Tuning a nanobody against an Actinoplanes macro domain protein

The target is a macro domain-containing protein from the bacterium Actinoplanes, and the sequence here may be just one domain of it.

Target sequence: MPVDLVDIRAGDLFAQGFPALAHGVTCVGVMDHGFRVRWPAMYDRYRARCRAGMLRLGGLMSWKAPDGLIVYNLVVAQRAGTPPDLTALRSALAAALDDAERREIRSIGLPQFGDWDVVGPVVREVAAGSSVRIVVMRS

The site combines two helices, the neighboring loops, a short stretch of strand and the target's N-terminus. The binder is a nanobody of 116 residues.

Starting design: QLQLVESGGGLVQAGGSMRLSCAASGTVPIKLMGWHRQAPGKQRELVAKITRYQSLYDDSVKGRFTISRDNTKNTVYLQMNSLKVEDTAVYYCAAVVDRITGKLYWGQGTQVTVSS

Predicted starting complex, target first:
Amino acid sequence: MPVDLVDIRAGDLFAQGFPALAHGVTCVGVMDHGFRVRWPAMYDRYRARCRAGMLRLGGLMSWKAPDGLIVYNLVVAQRAGTPPDLTALRSALAAALDDAERREIRSIGLPQFGDWDVVGPVVREVAAGSSVRIVVMRS
Amino acid sequence: QLQLVESGGGLVQAGGSMRLSCAASGTVPIKLMGWHRQAPGKQRELVAKITRYQSLYDDSVKGRFTISRDNTKNTVYLQMNSLKVEDTAVYYCAAVVDRITGKLYWGQGTQVTVSS
Repeated sequence: MPVDLVDIRAGDLFAQGFPALAHGVTCVGVMDHGFRVRWPAMYDRYRARCRAGMLRLGGLMSWKAPDGLIVYNLVVAQRAGTPPDLTALRSALAAALDDAERREIRSIGLPQFGDWDVVGPVVREVAAGSSVRIVVMRS
Repeated sequence: QLQLVESGGGLVQAGGSMRLSCAASGTVPIKLMGWHRQAPGKQRELVAKITRYQSLYDDSVKGRFTISRDNTKNTVYLQMNSLKVEDTAVYYCAAVVDRITGKLYWGQGTQVTVSS
């Protein structure tokens, strides 16, 4: 049916065994609780990069967990509480997919975020240019 | 600016094999090439796609179909083995130049008919 390989599944994002995860972050050091508490070292580095002005809309911060899991922090919002900037999402996700391909990662899990009727089509369009399967987890 | 020309379709008996080819013309680098198919009364769906790093297959063809790419000829191939009647469709070559947009460029399609 779709011209891409974006799957939507129910379940806990962190329990699926994905080789990589992606999620949206702000330019100002705000990160989702689930990611922040699981990888405090990643969160500390992310905050330091935000304070240094190194993370701007459309940017990417990758992190390799001790067990080898890769986490892609997609800079998609200037501030907490604002909708994802879709141009930023395209650029950040494209960079993440490029890195995943170079690492021979075959799939990336990500949560549904924002208004998915708006965000979902963008994720599908960017995924069309990648051989990495995207799995979107709904609650 | 980018043109895709498929060849290799036709009629084959179930259990048989067939190889599709698609040549791309143009001067822009191609990030991804692939194959989609459209069965009668159904929407077009992904079969397989390939980048310089790896390939990806729909689960329904995994283990039976192999996508490969010859970068010196800007050509992508689909080797189809153990064909089933359910594989009957028009097969379309596809290419993506710009990953940020994900815009698909399409060939004209080639008919594959699998008879029992």

Numbering runs sequentially along each chain, with no antibody scheme. Initially, the binder's CDR1 loop rests on target Gly129 and Ser130, CDR2 lies around target Ser131 and Glu101, and CDR3 reaches target Arg90 and Asp98. All structures and effects on binding here come from computational prediction, not laboratory measurement. Each mutant is built on the current lead, the best design so far, which is at first the starting design.

Mutant 1. In CDR2, serine 55, whose backbone hydrogen-bonds to target Arg106, changes to threonine. Judged against the current lead, the predicted hold on the target is looser. No reliable bound arrangement emerges, but threonine's branch next to the backbone may disturb the loop's shape.

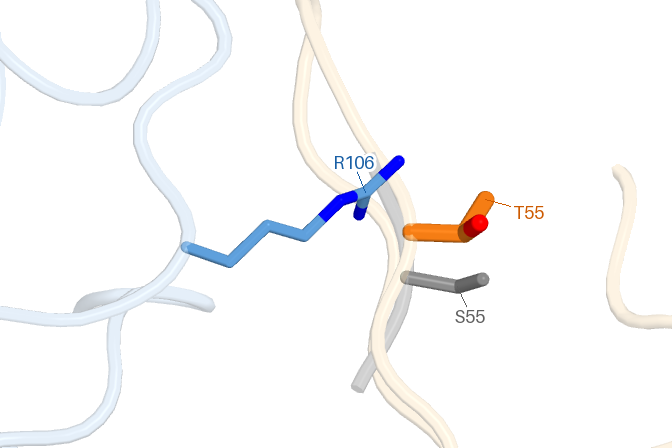
Serine 55 to threonine near target Arg106, with the old side chain gray, the new one orange and target residues blue. Dashes in these pictures mark polar contacts in a single prediction; the description keeps to bonds found in a majority of the models.

Mutant 2. Two CDR2 mutations come together, glutamine 54 to glycine and leucine 56 to asparagine. Both original residues lie against target Ser131, and the glutamine hydrogen-bonds to it and to the backbone of target Ile105. Affinity is estimated to be lower than the current lead's. The new contacts are uncertain. Losing either the glutamine's bonds or the leucine's nonpolar surface could be responsible.

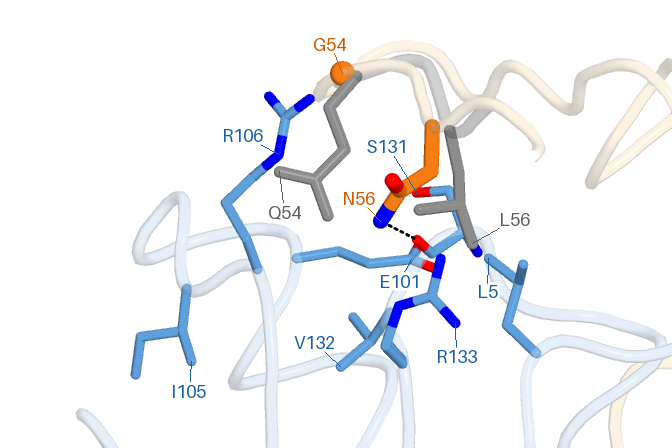
Glutamine 54 to glycine and leucine 56 to asparagine, with target Ile105 and Ser131.

Mutant 3. Aspartate 58 changes to leucine in CDR2, and glycine 102 to histidine in CDR3. The aspartate grazes target Leu5, and the glycine skims target Glu125 and Ala128. Predicted affinity is severely compromised. The binder cannot be placed with confidence. Lost charge at 58 and crowding at 102 are both plausible causes.

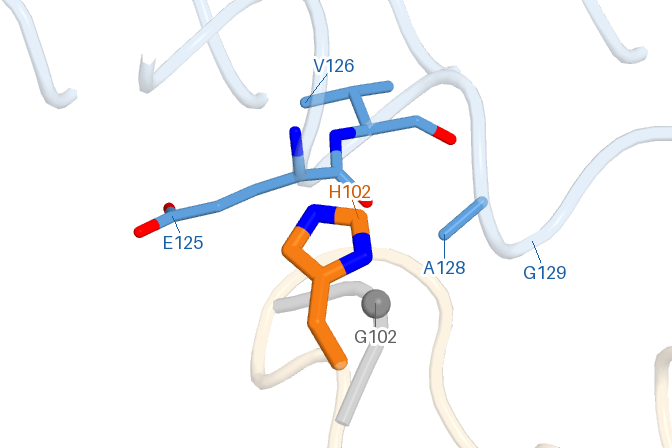
Glycine 102 to histidine, with target Glu125 and Ala128.

Mutant 4. CDR3 threonine 101, in light contact with target Arg90 and Glu125, changes to leucine. The modelled grip is looser than the current lead's. No clear binding geometry appears, though a larger, purely nonpolar side chain may be a poor match for these charged neighbors.

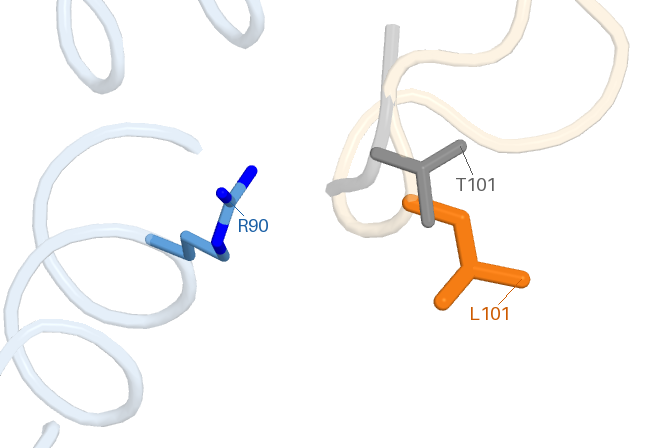
Threonine 101 to leucine, beside target Arg90.

Mutant 5. Proline 29 changes to aspartate in CDR1, and isoleucine 100 to alanine in CDR3. The proline has no lasting target contact, while the isoleucine leans on target Arg90 and hydrogen-bonds to it through its own backbone. Estimated affinity is higher, and this mutant becomes the current lead. Alanine keeps both interactions, and the new aspartate finds no steady partner. Elsewhere, binder Asp58 meets target Met1, while binder Leu46, Lys49 and Thr51 lose links to target Leu5, Ala127 and Ser131, respectively. A smaller residue at 100 may seat CDR3 more comfortably, but either mutation could supply the gain.

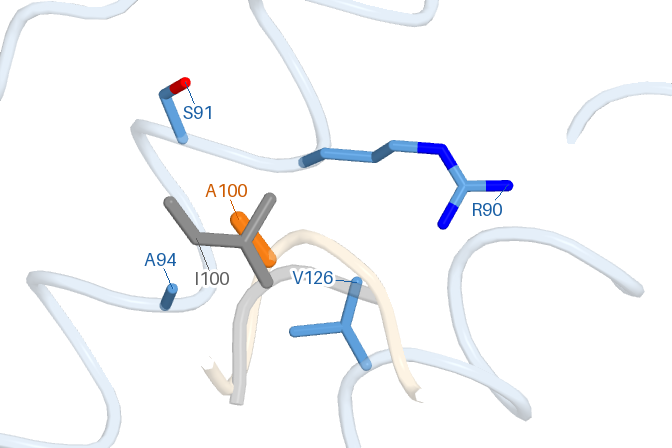
Isoleucine 100 to alanine, with target Arg90, Ala94 and Val126.

Mutant 6. CDR2 lysine 49 changes to serine. In the current lead, it touches target Leu5 and Ser131 and hydrogen-bonds to the target backbone at Ala128 and Ser130. Computed affinity is badly compromised. No dependable complex emerges. Serine is probably too short to reach the backbone oxygens that suit lysine's positive tip.

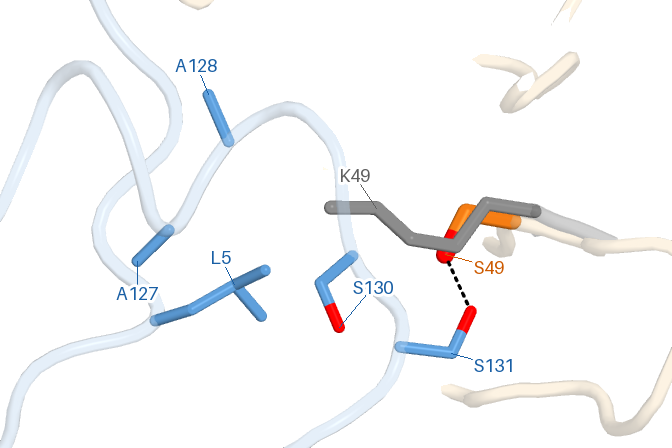
Lysine 49 to serine, with target Leu5, Ala128, Ser130 and Ser131.

Mutant 7. In CDR2, tyrosine 57 changes to tryptophan and aspartate 58 to leucine. Of the two, only the aspartate consistently touches the target, at Met1. Against the current lead, the predicted hold is looser. Neither new residue engages the target steadily, although binder Arg99 gains contact with target Leu97 and Ser130. The added nonpolar surface seems to find nothing to bury itself against.

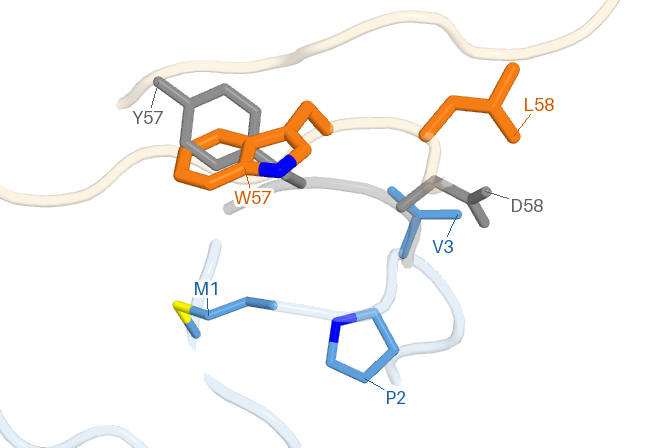
Tyrosine 57 to tryptophan and aspartate 58 to leucine, with target Met1, Pro2 and Val3.

Mutant 8. CDR3 alanine 100, which sits against target Arg90 and makes a backbone hydrogen bond to it, changes to aspartate. Affinity is estimated to be far below the current lead's. The aspartate only brushes target Arg90, Ser91, Ala94 and Val126, and binder Thr101 loses its own backbone bond to that arginine. No salt bridge forms, so the likely cost is an uncompensated charge in a partly nonpolar spot.

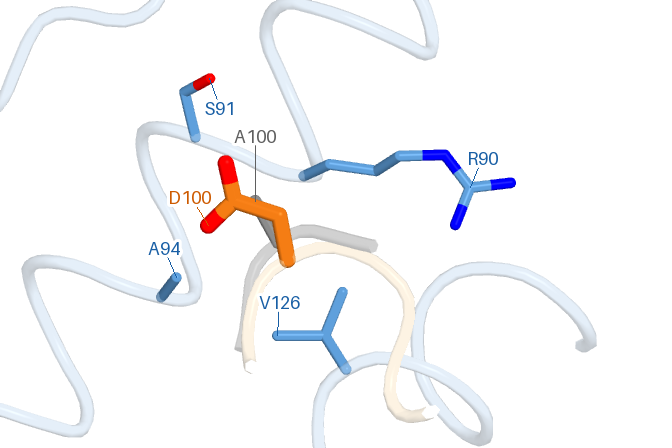
Alanine 100 to aspartate, with target Arg90, Ser91, Ala94 and Val126.

Mutant 9. In CDR3, aspartate 98, which has no stable target partner, changes to asparagine, and alanine 100, bonded to target Arg90, returns to isoleucine. Predicted affinity suffers heavily. The asparagine stays unengaged. Isoleucine still touches the arginine, but the backbone bonds from binder positions 100 and 101 disappear. Bulk may displace the loop, though removing the charge at 98 could also reshape it.

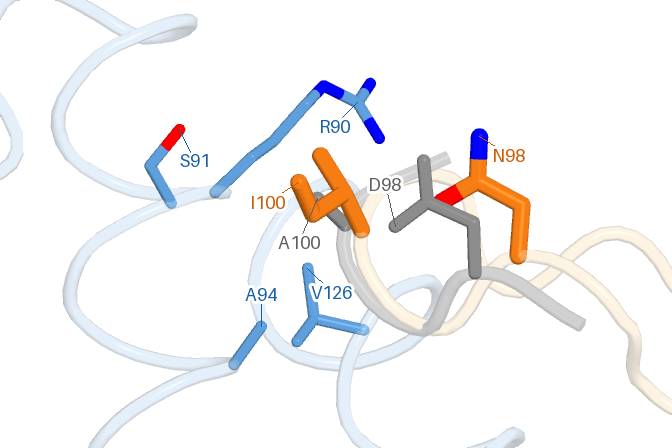
Aspartate 98 to asparagine and alanine 100 to isoleucine, with target Arg90 and Ala94.

Mutant 10. CDR1 leucine 32, resting on target Gly129 and Ser130, changes to valine, and CDR2 aspartate 58, against target Met1, changes to tyrosine. The computed hold is weaker than the current lead's. Valine keeps the leucine's partners, tyrosine finds none, and binder Thr101 loses its bond to target Arg90. That casts suspicion on the tyrosine without clearing the valine.

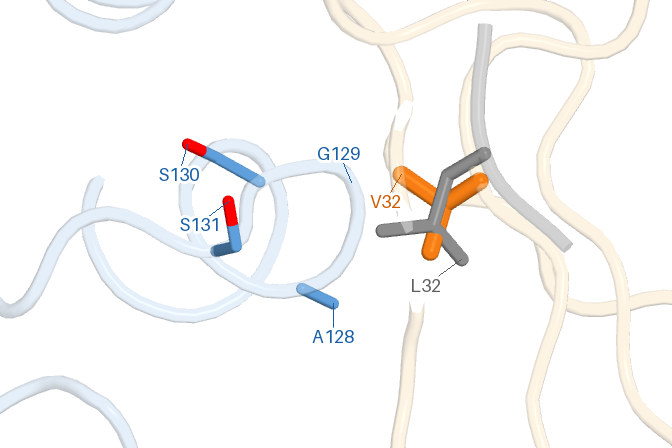
Leucine 32 to valine, with target Gly129 and Ser130.

Mutant 11. Binder aspartate 58, in contact with target Met1, changes to glutamate. Expected affinity is lower than the current lead's. Glutamate merely grazes target Val3, and the bond from binder Thr101 to target Arg90 is lost. Because the charge is preserved, side-chain length probably matters here.

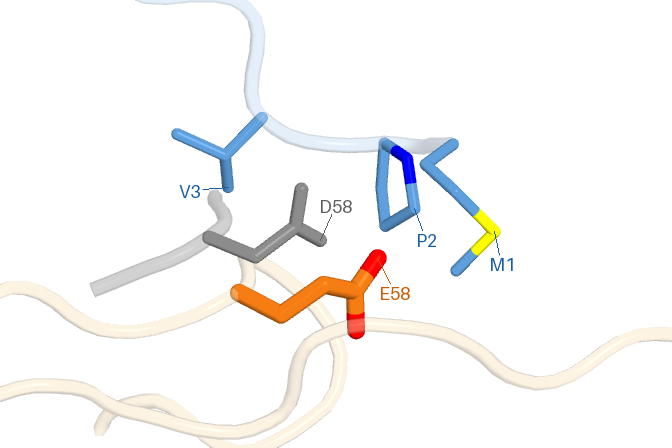
Aspartate 58 to glutamate, with target Met1 and Val3.

Mutant 12. CDR2 threonine 51, which now touches and hydrogen-bonds to target Glu101, changes to histidine. Modelled affinity is sharply compromised. The binder's placement is unresolved, but the ring may be too large to occupy the space where the small hydroxyl meets the glutamate.

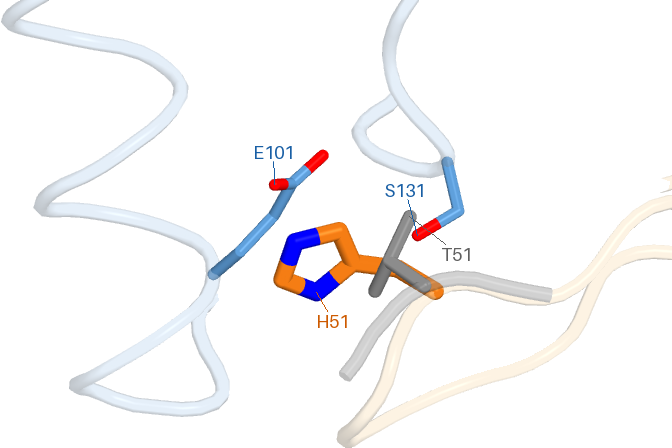
Threonine 51 to histidine, with target Glu101 and Ser131.

Mutant 13. Binder aspartate 58, next to target Met1, changes to tyrosine, this time alone. Judged against the current lead, the predicted grip loosens. Tyrosine makes no lasting contact, while binder Arg99 picks up target Leu97. The bulky ring apparently offers nothing to replace the aspartate, and it could account for the decline in mutant 10.

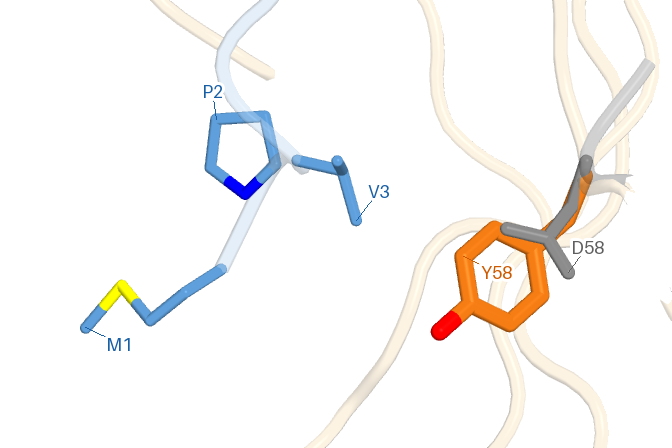
Aspartate 58 to tyrosine, with target Met1, Pro2 and Val3.

Mutant 14. In CDR3, alanine 100 changes to glutamate and glycine 102 to arginine. The alanine bonds to target Arg90, and the glycine just reaches target Glu125. Estimated affinity falls below the current lead's. Glutamate has no steady partner, and arginine only skims target Glu125. The whole binder shifts, with its Lys31 gaining a bond to the backbone of target Gly129 and its Thr51 leaving target Glu101. The longer side chains may not fit the previous arrangement.

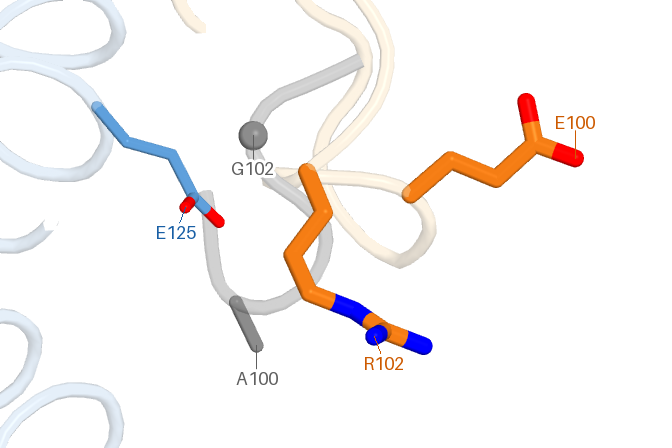
Alanine 100 to glutamate and glycine 102 to arginine near target Glu125, with the old binder laid onto the new pose.

Mutant 15. Binder glycine 102, at the edge of target Glu125, changes to arginine by itself. Predicted affinity is greatly compromised. No trustworthy geometry results. Glycine's small size or backbone flexibility probably matters more than a possible charge pair. The contacts do not explain why mutant 14, with the same arginine, loses less.

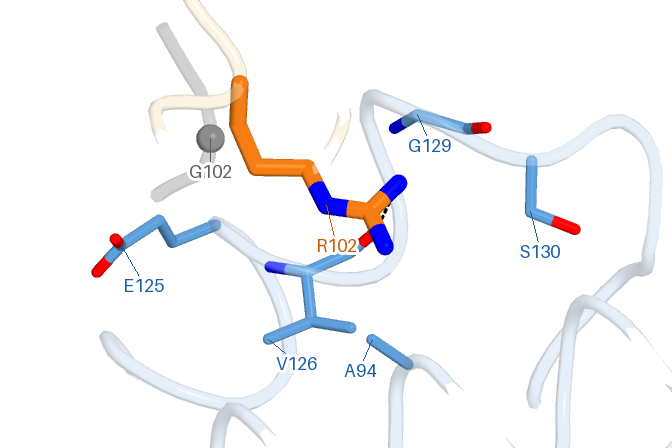
Glycine 102 to arginine, with target Glu125, Val126 and Gly129.

Mutant 16. CDR3 arginine 99 changes to valine. The arginine forms salt bridges with target Asp98 and Glu101, lies against target Ala94 and Gly129, and hydrogen-bonds to that glycine's backbone. The predicted hold is firmer, and this mutant becomes the current lead. Valine keeps only the packing. Binder Lys49 regains its bond to target Ala127, and binder Lys49 and Thr51 settle against target Ser130. Some contacts go, including binder Asp58 with target Met1, so that one appears dispensable. Salt bridges may repay little of the cost of stripping water from their charges, whereas a compact nonpolar group plausibly fits well over alanine and glycine.

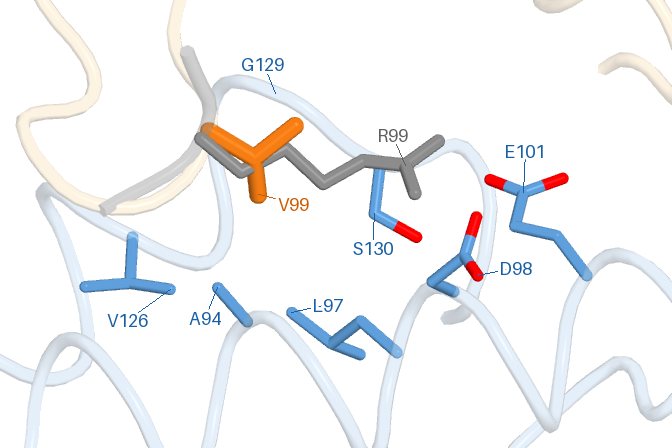
Arginine 99 to valine, with target Ala94, Asp98, Glu101 and Gly129.

Mutant 17. CDR2 serine 55, now only lightly touching target Arg106 and Ser131, changes to alanine. Affinity is estimated to be close to that of the current lead, which stays in place. Alanine's backbone hydrogen-bonds to target Arg106, and the backbone of binder Lys49 to target Ser131. The hydroxyl seems unnecessary, consistent with threonine's shape being the trouble in mutant 1.

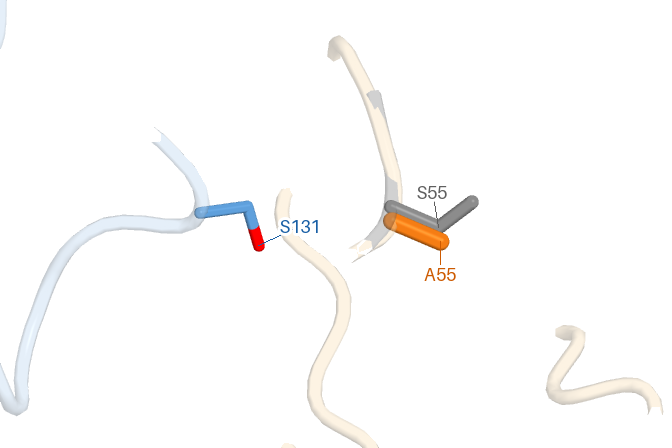
Serine 55 to alanine, beside target Ser131.

The best design overall is mutant 16, carrying proline 29 to aspartate, isoleucine 100 to alanine and arginine 99 to valine. It is predicted to bind far better than the starting design, with moderate confidence in the modelled interface.

Final design: QLQLVESGGGLVQAGGSMRLSCAASGTVDIKLMGWHRQAPGKQRELVAKITRYQSLYDDSVKGRFTISRDNTKNTVYLQMNSLKVEDTAVYYCAAVVDVATGKLYWGQGTQVTVSS

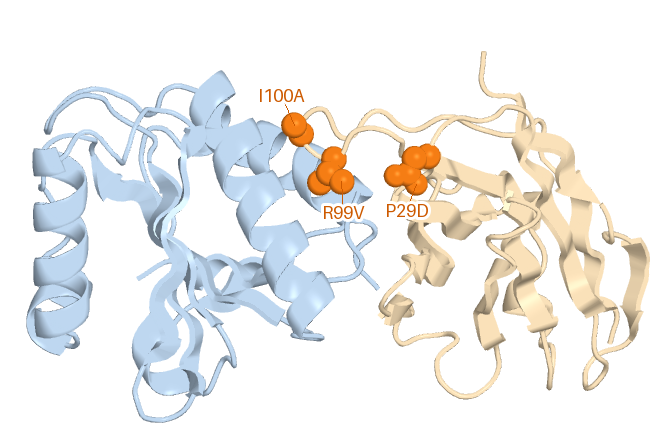
The final complex, with the target pale blue, the binder pale orange and side chains that differ from the start as orange spheres.

For this target, the predictions favor a CDR3 with compact side chains: valine at 99 over target Ala94 and Gly129, alanine at 100 and threonine at 101 offering their backbones to target Arg90, and glycine at 102. Binder Leu32 and Val96 add nonpolar cover around target Gly129.

In CDR2, they favor a long hydrogen-bond donor, Lys49, to reach the target backbone, and a small one, Thr51, for target Glu101. Binder Gln54 and Leu56, tested only together, are worth keeping beside target Ser131. Position 55 accepts serine or alanine, and 58 prefers aspartate, for reasons the contacts leave unclear. The predictions argue against adding bulk at these small positions, and against choosing a charge simply because the opposite charge lies nearby on the target.